# Designing a minibinder against ComEA

The target is competence protein ComEA from Pseudomonadota.

Target sequence: MININTADAATLAAGLQGVGVARAEEIIRYREAYGVFSSPDELTDVKGIGQATLDRNRAVITLE

Starting binder sequence: MSAEARRKRRTLMRVAKQMRRAMEPILEAAEGRVDEAVYAELLAPTREAARELAREGLTPREIRVFTAYAVRRIVEDYQDAYAARQ

The predicted pose of the binder on its target:
């Protein structure tokens, strides 16, 4: 399980299929600006993460 | 996540949309050249967004972090779209 509200960029990139270090850093910048994610669906608001990437990773995503 | 946090997120998303709409004509007039003069023109809508967020109860730090992120993202999205048309 990958906690998208607390994981660092290396952990996000290693744990999320289709998400490299640059995109993982963008996840972190997004949650710093908008606050913690309230659902996995909000990942598609991050630049460069689409529905297919979200759907592929749903099973490993946690918020806590 | 708390109801307060969800409300804050909704406010930030609404303000980001407002910033994007206000900045669009400035960025279109720049025709891909986003230099210091263009950033100076973006200050007015940035300040308007900051005032709205202050009225909504966000702290100065929260406002600085968000508006810096939003401006960067809006400019990046514009530049990406402009490059794709070339």
């Amino acid at each position: 399980m990958i906690n998208i509200n607390t994981a660092d960029a290396a952990t996000l990139a290693a744990g999320l299929q289709g998400v490299g270090v640059a995109r993982a850093e963008e996840i972190i910048r997004y949650r710093e600006a908008y606050g913690v994610f309230s659902s996995p669906d909000e990942l598609t608001d991050v630049k460069g993460i689409g529905q297919a990437t979200l759907d592929r990773n749903r099973a490993v995503i946690t918020l806590e | 996540m708390s109801a307060e946090a969800r409300r804050k997120r909704r406010t930030l998303m609404r303000v980001a949309k407002q910033m994007r709409r206000a900045m669009e004509p400035i960025l279109e007039a720049a025709e891909g050249r986003v230099d210091e003069a263009v950033y100076a023109e973006l200050l007015a809508p940035t300040r308007e967004a900051a005032r709205e967020l202050a009225r909504e109860g966000l702290t100065p730090r929260e406002i600085r972090v968000f508006t810096a992120y939003a401006v960067r993202r809006i400019v990046e999205d514009y530049q990406d779209a402009y490059a794709a048309r070339q």

Every structure here is predicted, and every change in binding is a model's judgment of that structure rather than a measurement.

## 1. Arginine 9 to asparagine

What happens when Arg9, on the binder's first helix, becomes a short, neutral asparagine?

Result: The mutant scores far below the starting design. Arg9 hydrogen-bonds to target Tyr30, forms a salt bridge with target Glu42 and rests against both. With asparagine, the model cannot place the binder reliably, perhaps because the charge pair is gone.

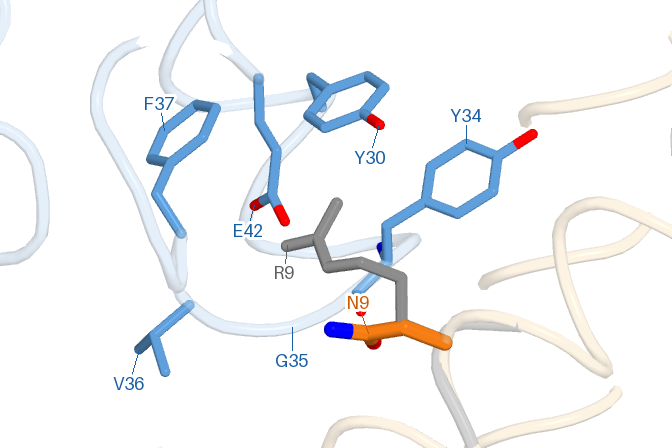
Arginine 9 (gray) to asparagine (orange), overlaid on the earlier pose, with target residues including Tyr30 and Glu42 in blue. Each close-up shows one of several predicted models, with close polar atoms joined by dashes; a bond that most other predictions lack is treated as absent in the text.

## 2. Arginine 9 to glutamate

How does reversing the charge at this position play out?

Result: The substitution is computed to be highly unfavorable, and no dependable binding mode emerges. Glutamate would face target Glu42, probably turning an attraction into a repulsion.

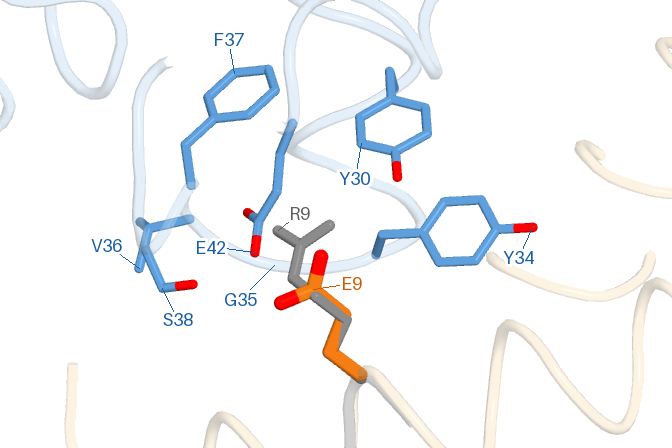
Arginine 9 to glutamate, overlaid on the earlier pose near target Tyr30 and Glu42.

## 3. Arginine 9 to methionine

What about methionine, which is long and flexible but uncharged?

Result: This mutant is expected to be a much weaker binder, so Arg9 stays. Its placement is again uncertain, suggesting that length cannot replace a positive charge near target Glu42.

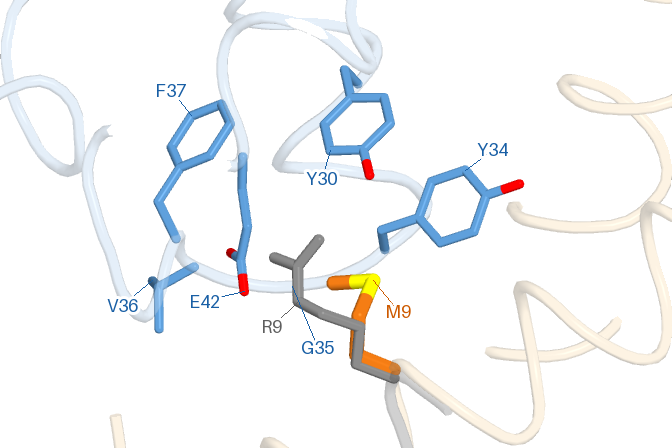
Arginine 9 to methionine, overlaid on the earlier pose near target Tyr30, Tyr34 and Glu42.

## 4. Leucine 12 to lysine

One turn along the binder's helix, what comes of exchanging hydrophobic Leu12 for lysine?

Result: The mutant scores above the start and becomes the working design. Leucine only leans on target Tyr34. Lysine keeps that contact and adds a hydrogen bond to the backbone of target Ala33. That residue lies near the end of a helix, where exposed carbonyl oxygens plausibly welcome an amino group.

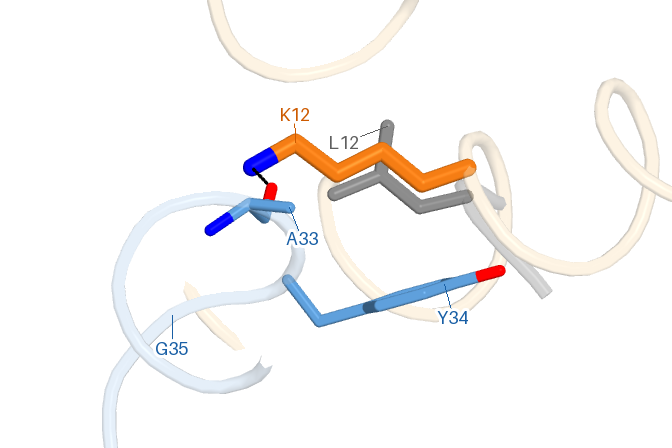
Leucine 12 to lysine, beside target Ala33, Tyr34 and Gly35.

## 5. Glutamate 76 to aspartate

On the binder's third helix, does it matter if an acidic side chain loses one carbon?

Result: The change is computed to be favorable, and Asp76 joins Lys12 in the working design. Glutamate merely grazes target Lys47, whereas aspartate settles against it. The charge is unchanged, so the benefit probably comes from fit.

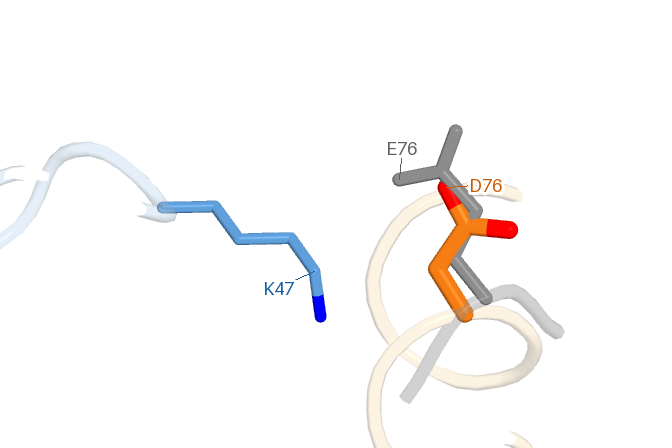
Glutamate 76 to aspartate, beside target Lys47.

## 6. Lysine 12 to phenylalanine

How does an aromatic ring fare at binder position 12?

Result: It scores below the working design. Phenylalanine still lies against target Tyr34 but cannot hydrogen-bond to the target's Ala33 backbone. Binder Arg9 picks up packing against target Glu42, apparently too little to compensate.

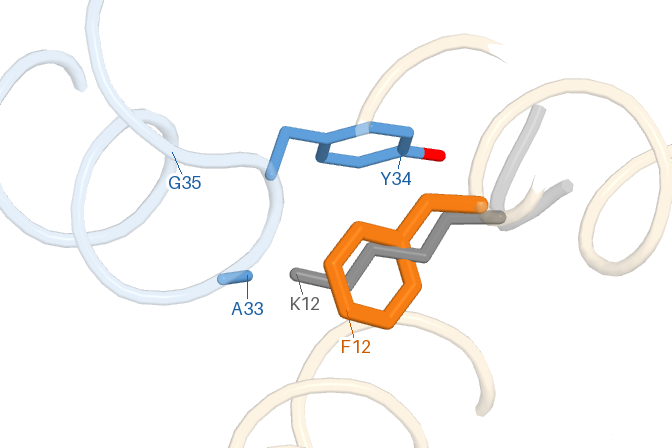
Lysine 12 to phenylalanine, with target Ala33 and Tyr34.

## 7. Arginine 73 to lysine

Are the two basic residues interchangeable at position 73 of the binder's third helix?

Result: Lysine is computed to be strongly unfavorable. Arg73 hydrogen-bonds to the backbone of target Asp45 and lies along target Lys47, despite their like charges. Lysine only brushes those residues, which suggests that arginine's reach and hydrogen-bonding head matter more than charge alone.

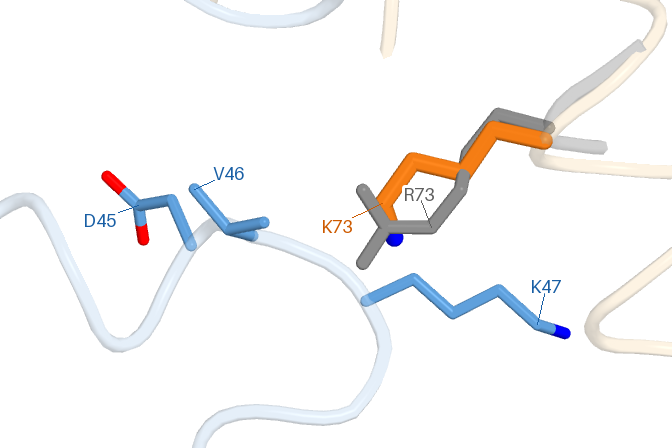
Arginine 73 to lysine, near target Asp45, Val46 and Lys47.

## 8. Arginine 9 to lysine

What does the same exchange do at binder position 9?

Result: The mutant is expected to be a stronger binder, and Lys9 is carried forward. It keeps the salt bridge with target Glu42 while trading the contacts with target Tyr30 for packing against Tyr34 and a hydrogen bond to the Val36 backbone. Positive charge seems to be the requirement here, and the Tyr30 bond replaceable.

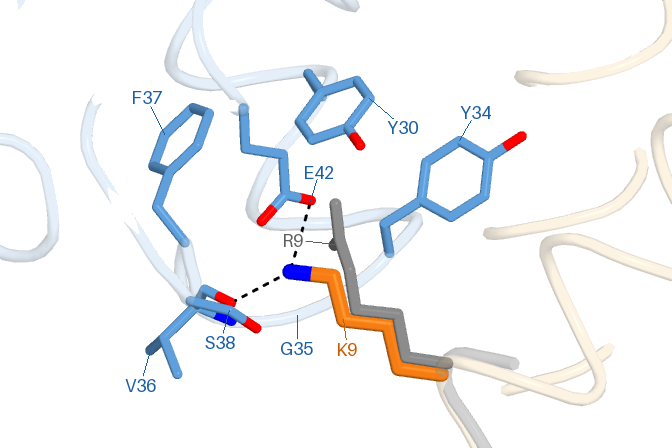
Arginine 9 to lysine, among target Tyr30, Tyr34, Val36 and Glu42.

## 9. Lysine 12 to glutamate

What if binder position 12 carries a negative charge?

Result: The mutant scores far below the working design, and its docking is uncertain. Glutamate cannot donate lysine's hydrogen bond to target Ala33 and may be repelled by the carbonyls at that helix end.

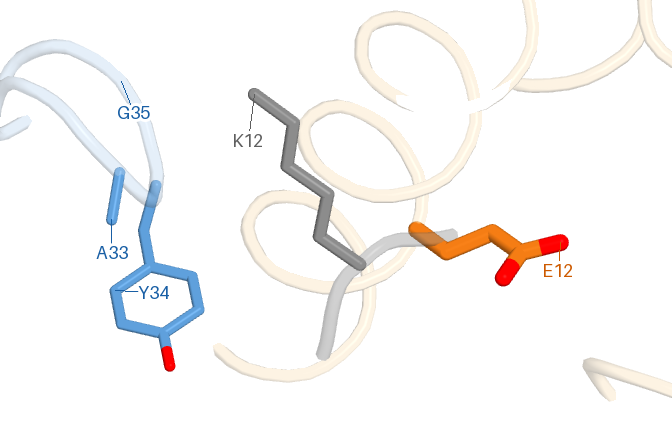
Lysine 12 to glutamate, near target Ala33, Tyr34 and Gly35.

## 10. Arginine 73 to glutamine

How does a neutral hydrogen-bond donor compare with the binder's Arg73?

Result: A weaker binder is expected. Glutamine hydrogen-bonds to target Tyr34 but gives up target Asp45 and Lys47, and binder Phe66 loses touch with target Ala33. As with lysine, the missing bond to the Asp45 backbone is a likely cost.

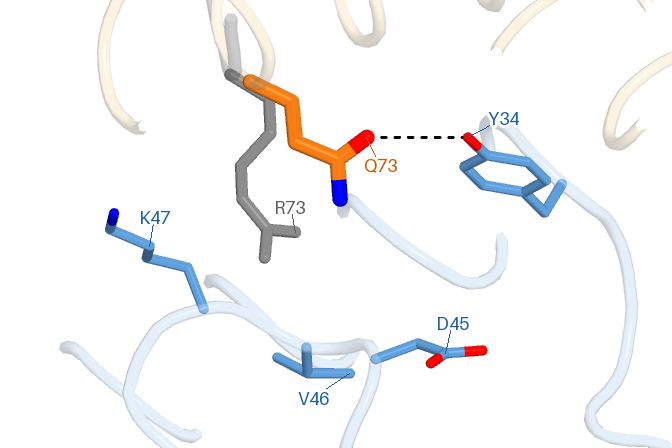
Arginine 73 to glutamine, with target Tyr34, Asp45 and Lys47.

## 11. Aspartate 76 to serine

What follows when the binder's Asp76 becomes a small, uncharged serine?

Result: The two score about level, and Asp76 is retained. Where aspartate rests against target Lys47, serine hydrogen-bonds to it through both side chain and backbone. A short polar residue appears sufficient, charged or not.

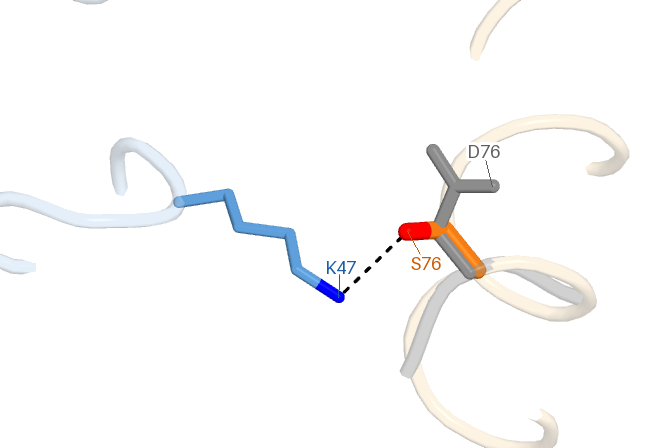
Aspartate 76 to serine, beside target Lys47.

## 12. Aspartate 77 to glutamate

Next door on the binder, what is the effect of lengthening Asp77 by one carbon?

Result: This substitution is computed to be unfavorable. Aspartate forms a salt bridge with target Lys47, while glutamate finds no lasting partner, presumably because its carboxylate is displaced. Binder Arg73 also no longer has its charge close to Lys47, but any relief seems insufficient.

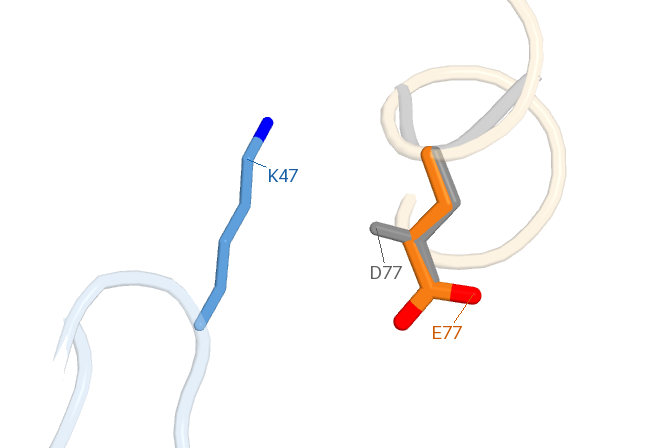
Aspartate 77 to glutamate, with target Lys47.

## 13. Lysine 12 to tryptophan

Tryptophan offers both a broad ring and a hydrogen-bond donor, so how does it do at binder position 12?

Result: Much weaker binding is expected. Lysine's contacts with target Ala33 and Tyr34 give way to a complex the model cannot settle on. The rigid indole may be too bulky to present its donor as lysine does.

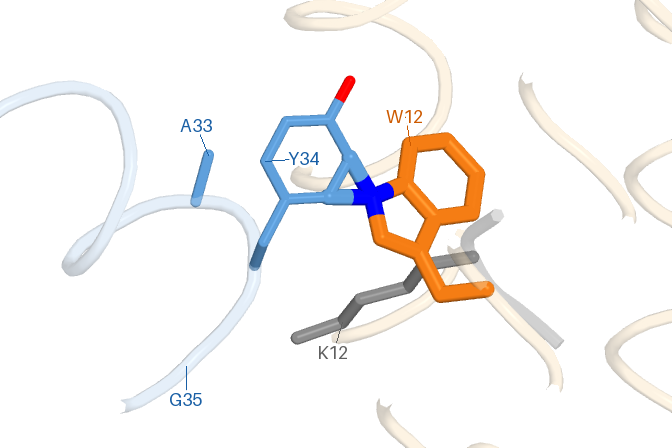
Lysine 12 to tryptophan, near target Ala33 and Tyr34.

## 14. Phenylalanine 66 to isoleucine

Does it matter whether position 66, on the binder's third helix, is aromatic or aliphatic?

Result: The substitution is computed to be roughly neutral, and Phe66 stays. Both side chains cover target Ala33 and Tyr34, and in the mutant binder Val65 also meets Ala33. Hydrophobic contact seems to be enough.

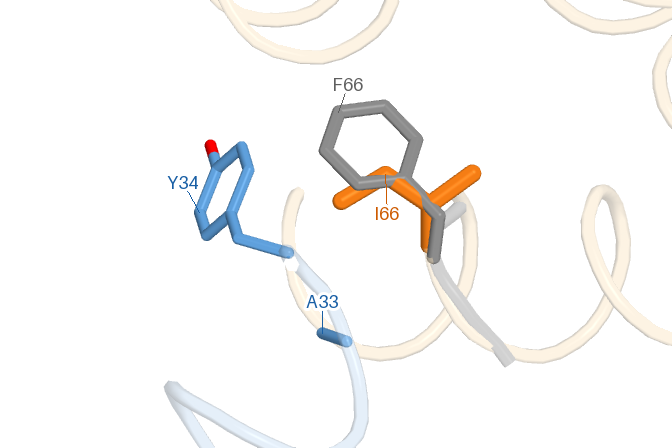
Phenylalanine 66 to isoleucine, beside target Ala33 and Tyr34.

## 15. Tyrosine 69 to tryptophan

One turn farther along, what happens when the binder's Tyr69 takes a larger ring?

Result: The mutant scores far below the working design. Tyr69 nestles among target Arg29, Tyr30, Ala33 and Tyr34 and hydrogen-bonds to target Glu26. Tryptophan yields no trustworthy arrangement, possibly because it overfills this space.

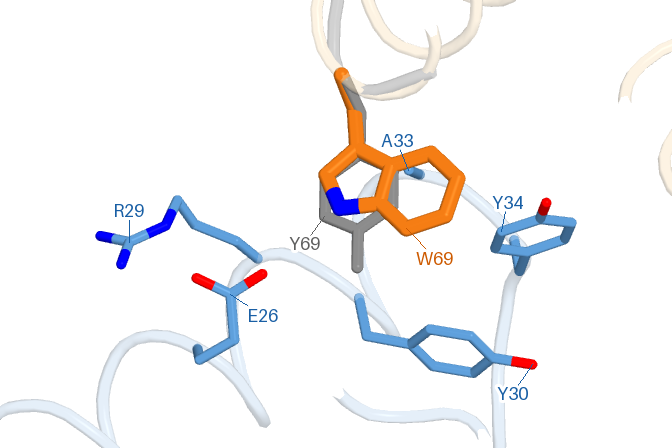
Tyrosine 69 to tryptophan, overlaid on the earlier pose with target Glu26, Arg29, Tyr30, Ala33 and Tyr34.

## 16. Methionine 1 to glutamine

What does a polar residue do in the loop at the binder's N-terminus?

Result: Predicted binding is essentially unchanged, so Met1 remains. Methionine touches target Val36 and Ser38, and glutamine only Val36, implying that the Ser38 contact contributes little.

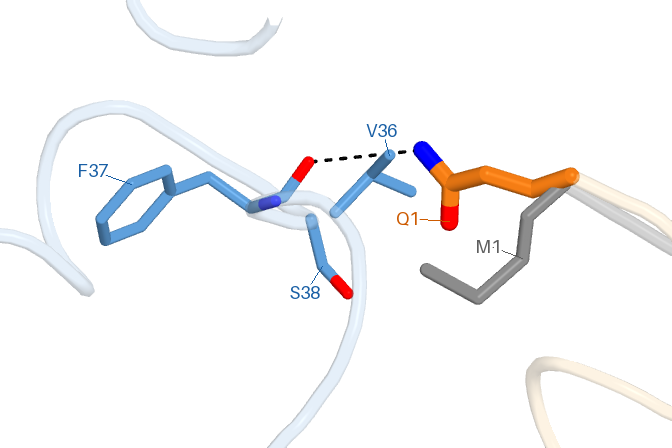
Methionine 1 to glutamine, near target Val36, Phe37 and Ser38.

## 17. Tyrosine 69 to phenylalanine

What if the binder's Tyr69 keeps its ring and sheds its hydroxyl?

Result: The mutant scores on a par with the working design, which keeps Tyr69. The hydrogen bond to target Glu26 disappears, but the ring still meets target Arg29, Tyr30, Ala33 and Tyr34. Taken with the tryptophan mutant, this points to ring fit as the main contribution.

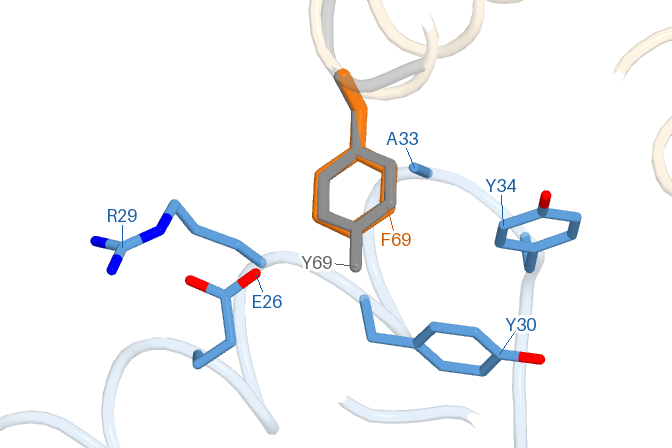
Tyrosine 69 to phenylalanine, among target Glu26, Arg29, Tyr30, Ala33 and Tyr34.

## What does this target want from a binder?

The best design carries three substitutions: arginine 9 to lysine, leucine 12 to lysine and glutamate 76 to aspartate. It scores far above the start, and its interface is predicted with confidence.

Final binder sequence: MSAEARRKKRTKMRVAKQMRRAMEPILEAAEGRVDEAVYAELLAPTREAARELAREGLTPREIRVFTAYAVRRIVDDYQDAYAARQ

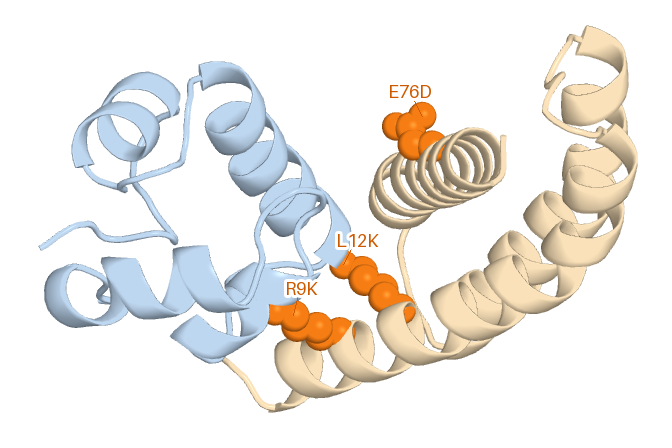
The final complex, with the target pale blue, the binder pale orange and the side chains that differ from the start as orange spheres.

On the binder's first helix, the predictions favor lysine at positions 9 and 12. Both lie against target Tyr34 and hydrogen-bond to the target's backbone, and Lys9 also pairs with target Glu42.

On the third helix, they favor tyrosine or phenylalanine at 69 and accept either hydrophobic residue tried at 66, both positions facing target Ala33 and Tyr34. They prefer arginine at 73 for the target's Asp45 backbone, and a short polar residue at 76 with aspartate at 77 for target Lys47. Binder Met13, Arg72 and Asp80 contact target Tyr34, Glu26 and Lys47 respectively, but their importance is untested.

The predictions argue against removing the positive charge at binder position 9, placing acidic or aromatic residues at 12, enlarging the ring at 69, shortening the side chain at 73, or using the longer glutamate at 76 or 77.